Designing a minibinder against a TetR family transcriptional regulator

A tryptophan on a loop was the landmark of this site on our target, a TetR family transcriptional regulator. Beside it ran a stretch of helices carrying both hydrophobic side chains and several arginines.

The target sequence was: MLATDPGASIASIAAEAGVDRRTVYRRFASRDELLAAIYEARLTAIEAAIEDARLREAPVAVALHRYVENIITVNRTWPVDLTRMLTDDAVRRRRDTSVQEVDRFLRRATDEGLLRHDQPEGWASALLPQLMHLVSRRLPELSPGQAADVVVDTLLRGLGVS

The starting binder, 90 residues long, was: GSSREFREAVLAMVADLFSFFLDIREEIKEAGSPPAAEVVLRFIKEFRAEVIEELREESPEDPEFIQEIEDQFSAMQEEAEELVEEVASQ

Folding the sequences together gives this model.
Amino acid sequence: MLATDPGASIASIAAEAGVDRRTVYRRFASRDELLAAIYEARLTAIEAAIEDARLREAPVAVALHRYVENIITVNRTWPVDLTRMLTDDAVRRRRDTSVQEVDRFLRRATDEGLLRHDQPEGWASALLPQLMHLVSRRLPELSPGQAADVVVDTLLRGLGVS
Amino acid sequence: GSSREFREAVLAMVADLFSFFLDIREEIKEAGSPPAAEVVLRFIKEFRAEVIEELREESPEDPEFIQEIEDQFSAMQEEAEELVEEVASQ
């Protein structure tokens, strides 16, 4: 019922019951509000993790490893990705700003020779989040530093023998 | 007093939130995350205050109903406080 048009459904319930619309609206929104509170705290943690990595100031190899280690820590601290809760334009812009900052960093790492140029456009930007998610979930026995070692090694050297 | 339909809608809302909180609680216990537990506790306390303030404005003549809702939130808050303590001890 709520999945098709929750706003219209809430208005109909309030009108039929003779109840204050604000109270009924909170009934249907309370789950979303709780999830939003968790998501906003996670987003703040991501922003702090990016700031700590010094993506613009540190040498690219150091910044990459710090960023990965910090994000793995965030992934393990906060519940699963709740991106469907991005209904607030300001929150969405904050997330997009962080994504853009990391994308610029990965381009710098490529330009400076840490990452190879002979990859499809945007491949590192697509691959890195998946590796961090995988390690966070599948290798819980590794410390964040050890997990970051695995992710960075995979990204920089691959799995093949050279 | 407040109408039967209004009281039933508010009670259903609190029960739905409580049920959902219990699901989130299990995820937070599994993660062992003190920060996530603290966010949930803060949310419950703030939401409780908002709902009770609204009920006092809309149904001042029904203090027994308001107390019933307050008791439900108190039980939920106690569970959230216990969650914070449990994950802090892990």

Every structure and every verdict on binding here came from computation, with no experiment behind it. At each step, a script made one or more swaps in the running best, beginning with this starting binder.

1. Leu17Lys sent computed binding down. On the binder's first helix, the leucine had rested against target Ser30, whereas the variant could not be placed with confidence. Burying a charge may have been costly, and leucine stayed.

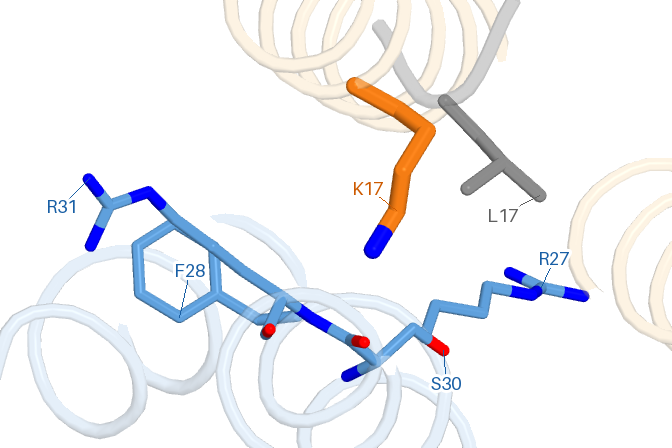
Leu17Lys is shown with the old side chain in gray, the new one in orange, and target Arg27, Phe28, Ser30 and Arg31 in blue. These views use one predicted model apiece and draw its polar contacts as dashes; only those that persist from model to model count as bonds in the text.

2. With Glu5Ala/Glu58Trp, computed binding went down. Binder Glu5 had touched target Ala17, while Glu58, on the second helix, had sat near the like charge of target Asp20. Removing that repulsion might have helped, but no reliable pose emerged, and neither swap could be blamed alone. Both were dropped.

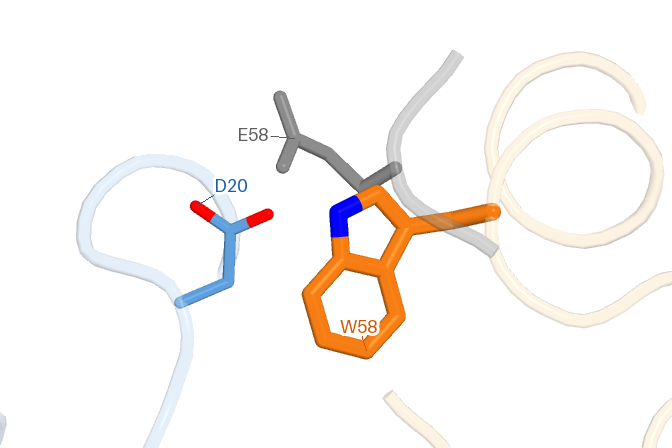
Glu58Trp is shown with target Asp20.

3. Leu17Ala/Phe47Leu lowered computed binding and was set aside. Both binder residues had leaned on target Ser30, one from each helix. Shrinking them together probably left a gap, although the variant's placement was too uncertain to show one.

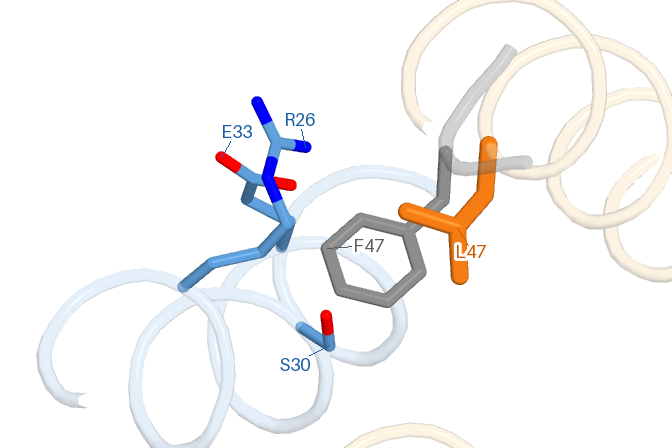
Phe47Leu appears beside target Arg26, Ser30 and Glu33.

4. After Phe43Leu, computed binding fell. The ring had reached from the binder's second helix to target Glu33 and Leu34, and with leucine there was no dependable model of the complex. Hydrophobicity alone seemed insufficient without the ring's size or flat shape, so phenylalanine remained.

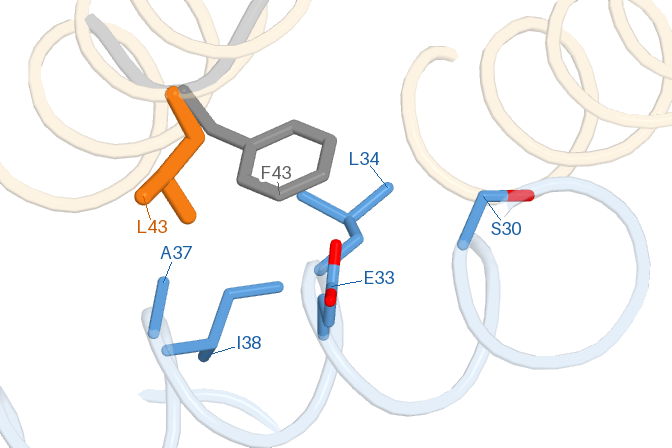
Phe43Leu is laid onto the earlier design's pose, with target Ser30, Glu33, Leu34, Ala37 and Ile38.

5. Phe20Trp/Glu54Tyr took computed binding down, leaving the starting design as the running best. Binder Phe20 had nestled against target Arg31, Leu34 and Leu35, and binder Glu54 against target Arg22. Tryptophan may have been too bulky, or losing an acid near arginine may have hurt. The paired swaps gave no trustworthy pose to settle the matter.

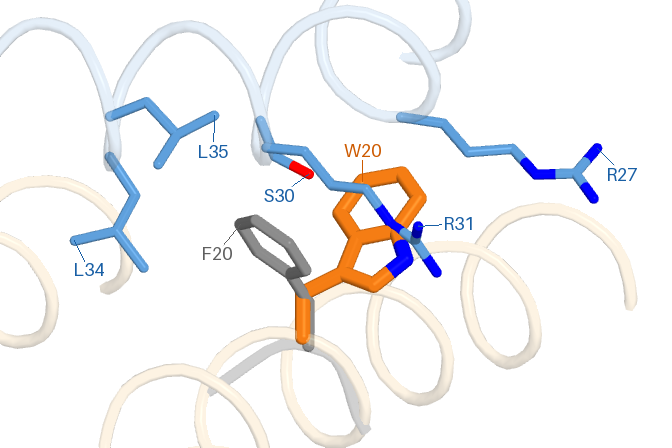
Phe20Trp is overlaid on the earlier design's pose, among target Arg27, Ser30, Arg31, Leu34 and Leu35.

6. With Leu17Phe, computed binding went up, giving a new running best. The ring kept leucine's contact with target Ser30 and also reached Leu34, although binder Phe6 lost touch with target Thr23. Given the earlier lysine and alanine variants, this position appeared to favor a large nonpolar side chain.

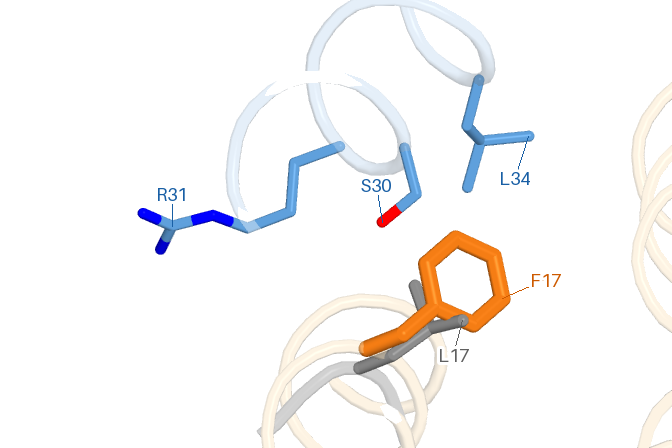
Leu17Phe is drawn with target Ser30, Arg31 and Leu34.

7. Glu50Asp raised computed binding and was carried forward. The shorter acid, on the second helix, gave up a salt bridge to target Arg26 and found no stable partner. The binder shifted, bringing its Ala9 against target Arg21 and Val24 and its Ala12 backbone into a hydrogen bond with target Tyr25. Meanwhile, binder Met13, Asp16 and Glu27 lost contacts with target Arg27, Arg31 and Val80, respectively. The gain presumably came from the new seating as a whole.

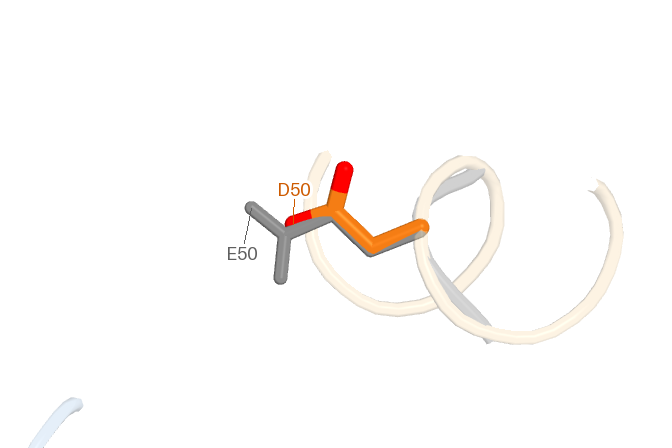
Glu50Asp is shown with the old binder laid onto the new pose and no target residue near enough to draw.

8. Val40Phe drove computed binding far down. On the second helix, valine had fitted against target Ile38, but the variant had no convincing pose. The ring was probably too large for that space, and valine stayed.

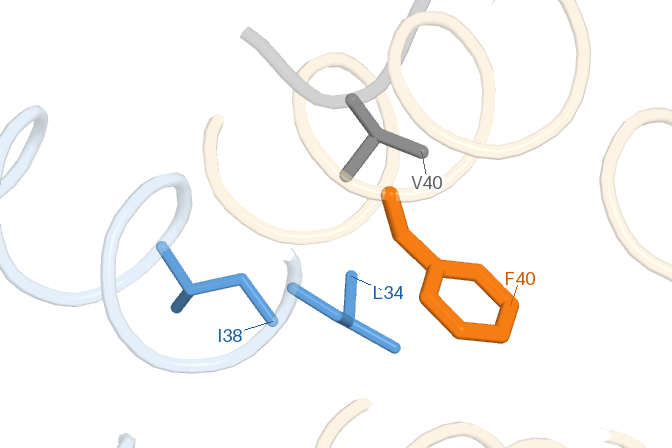
Val40Phe appears with target Leu34 and Ile38.

9. Phe6Tyr/Ala36Met moved computed binding up, and both swaps joined the running best. Binder Tyr6 met target Val24, where phenylalanine had lacked a lasting contact. On the second helix, Ala36 had touched only the target's loop tryptophan, Trp78, while the longer, flexible methionine also reached Ile38 and Val80. Binder Asp50 gained a salt bridge to target Arg27 too. Fuller packing plausibly helped, though neither swap was tested alone.

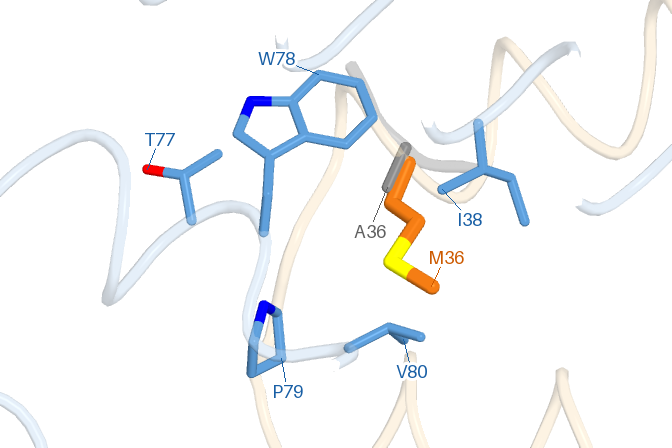
Ala36Met is shown among target Ile38, Thr77, Trp78, Pro79 and Val80.

10. Under Met13Phe/Phe20Tyr, computed binding went down, and the pair was discarded. Binder Met13 had touched target Val24, Tyr25 and Phe28, with a backbone hydrogen bond to Tyr25; phenylalanine retained only Phe28. Binder Tyr20 kept target Arg31 and Leu34 but lost Leu35. Binder Ala9 and Ala12 also let go of target Val24 and Tyr25, respectively. A rigid ring or an added hydroxyl may have unsettled the first helix.

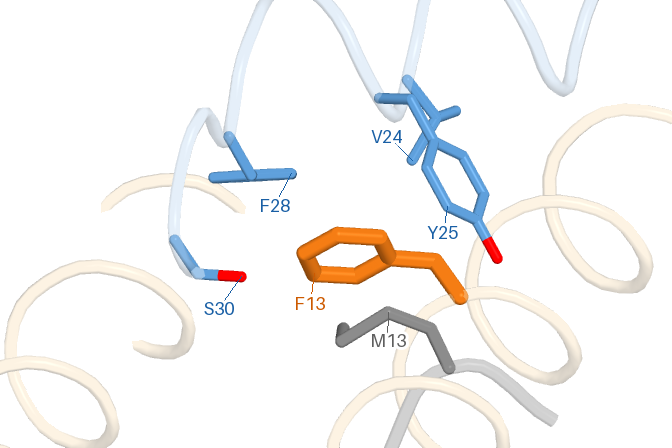
Met13Phe is drawn beside target Val24, Tyr25, Phe28 and Ser30.

11. Ile24Ser brought computed binding sharply down and was rejected. This first-helix isoleucine had only grazed target Leu34 and Ile38. Serine made no consistent contact, while binder Met36 picked up target Pro79. Those changes hardly explained so large a fall; perhaps isoleucine shielded the hydrophobic patch or supported the binder's own fold.

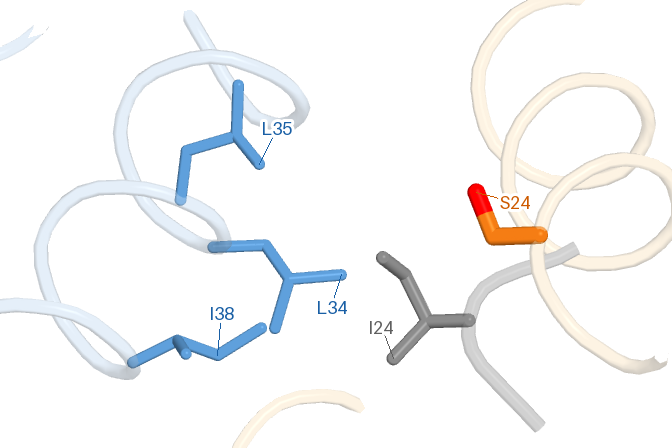
Ile24Ser appears with target Leu34, Leu35 and Ile38.

12. Following Pro35Val, computed binding dropped steeply. Valine still touched target Thr77 and Trp78, and binder Met36 gained target Pro79, but binder Val39 lost target Ala37 and Ile38. Proline's rigid backbone may have set the angle at the start of the second helix, and it was retained.

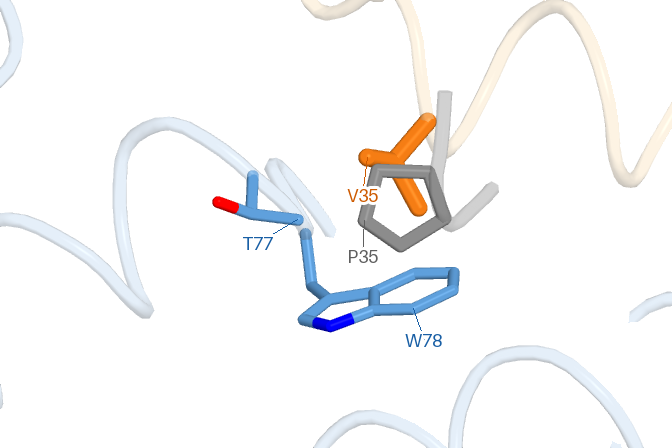
Pro35Val is shown against target Thr77 and Trp78.

13. Glu54Asp left computed binding about level. The glutamate had lain against target Arg27 and Phe28, forming a salt bridge with the former; aspartate paired with Arg26 instead. As the pose shifted, the binder gained contacts at target Val19, Thr23 and Arg27 and lost some at Val24 and Tyr25. The exchanges apparently balanced, and the running best kept glutamate.

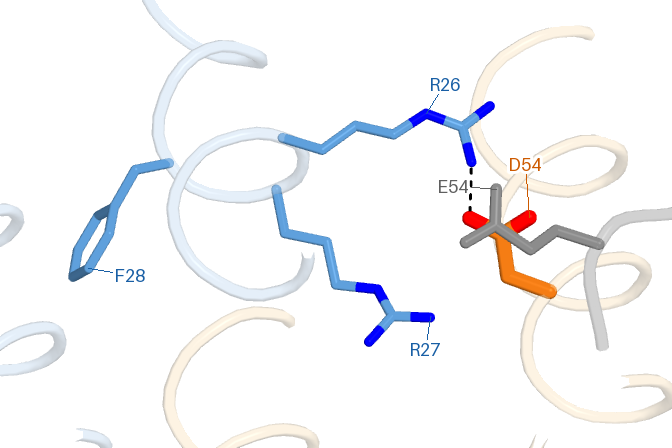
Glu54Asp is drawn with target Arg26, Arg27 and Phe28.

14. With Arg7Lys/Ala12Glu, computed binding rose, and both first-helix swaps were kept. Position 7 had no regular target partner before or after. Binder Glu12 traded alanine's backbone hydrogen bond to target Tyr25 for packing and a salt bridge with Arg21, while binder Ser3 and Glu5 gained contacts with target Asp20. An acid facing arginine made chemical sense, but its share of the gain was not isolated.

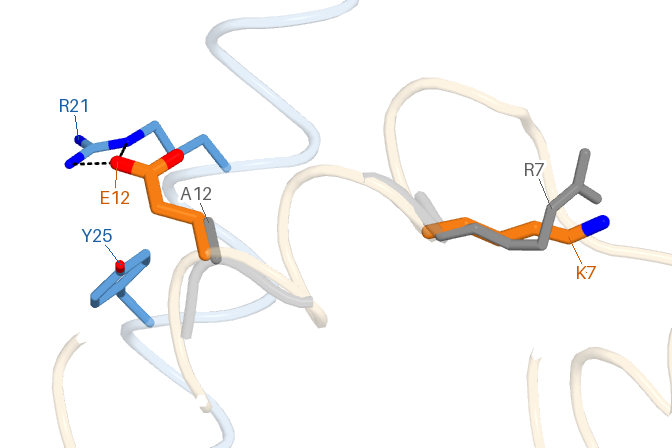
Arg7Lys/Ala12Glu appears with target Arg21 and Tyr25.

15. Tyr6Asn/Glu12Lys pushed computed binding down, so neither swap survived. Binder Asn6 exchanged tyrosine's packing against target Val24 for a hydrogen bond to the Asp20 backbone. Binder Lys12 lost the bridge to target Arg21 and sat near the positive Arg27. The binder shifted, gaining contacts at target Arg26 and Arg27 while its Ser3 and Glu5 lost theirs. Repulsion, lost packing or both could have been responsible.

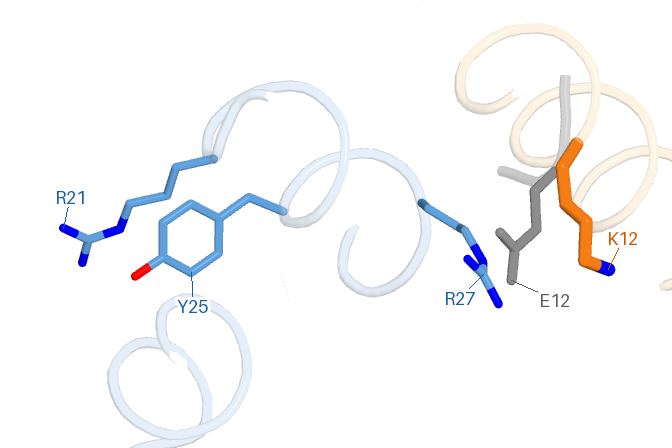
Glu12Lys is shown beside target Arg21, Tyr25 and Arg27.

16. After Glu12Gln, computed binding held roughly steady, and glutamate stayed. Glutamine gave up target Arg21 and restored the backbone hydrogen bond to Tyr25. Binder Gly1 replaced Ser3 in bonding to target Asp20, and binder Ala9 lost target Arg21. The salt bridge therefore seemed dispensable when other contacts could stand in.

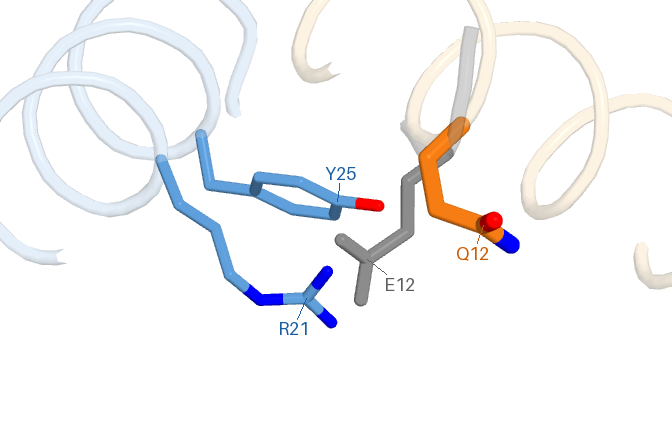
Glu12Gln is drawn with target Arg21 and Tyr25.

The overall best was the design from step 14, carrying Phe6Tyr/Arg7Lys/Ala12Glu/Leu17Phe/Ala36Met/Glu50Asp. Its computed binding was far above that of the start, and its interface was predicted with confidence.

Its sequence was: GSSREYKEAVLEMVADFFSFFLDIREEIKEAGSPPMAEVVLRFIKEFRADVIEELREESPEDPEFIQEIEDQFSAMQEEAEELVEEVASQ

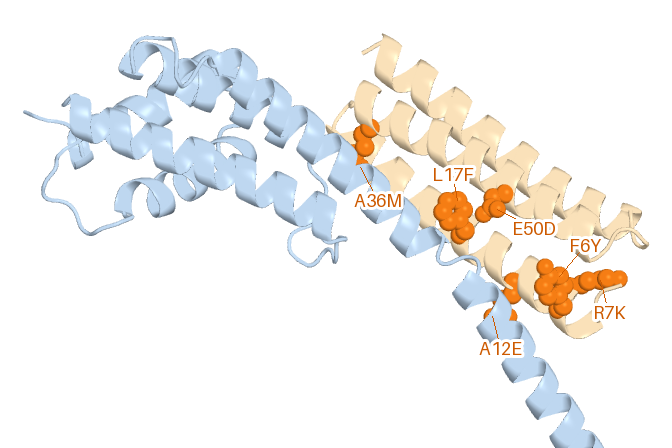
The whole final complex is shown with the target in pale blue, the binder in pale orange, and side chains that differ from the start as orange spheres.

So what did this target want from a binder? The predictions favored a hydrophobic center, with binder phenylalanines at 17, 20, 43 and 47 covering the region around target Ser30 and Leu34. Toward target Ile38 and Trp78, they favored binder Ile24, a rigid Pro35 and a compact Val40, with Val39 and the long Met36 filling out the packing. Around target Val24, the preferred design used a flexible Met13 and an aromatic Tyr6, though those positions, like 20, 36 and 47, were only varied in pairs.

Near the target's arginines, the predictions allowed more freedom: aspartate was preferred at binder position 50, but either acid served at 54, and glutamate or glutamine at 12. They disfavored lysine at 17 and possibly at 12, as well as leucine at 43. Above all, they argued against a small polar residue at 24, valine in place of proline at 35, and a bulky ring at 40.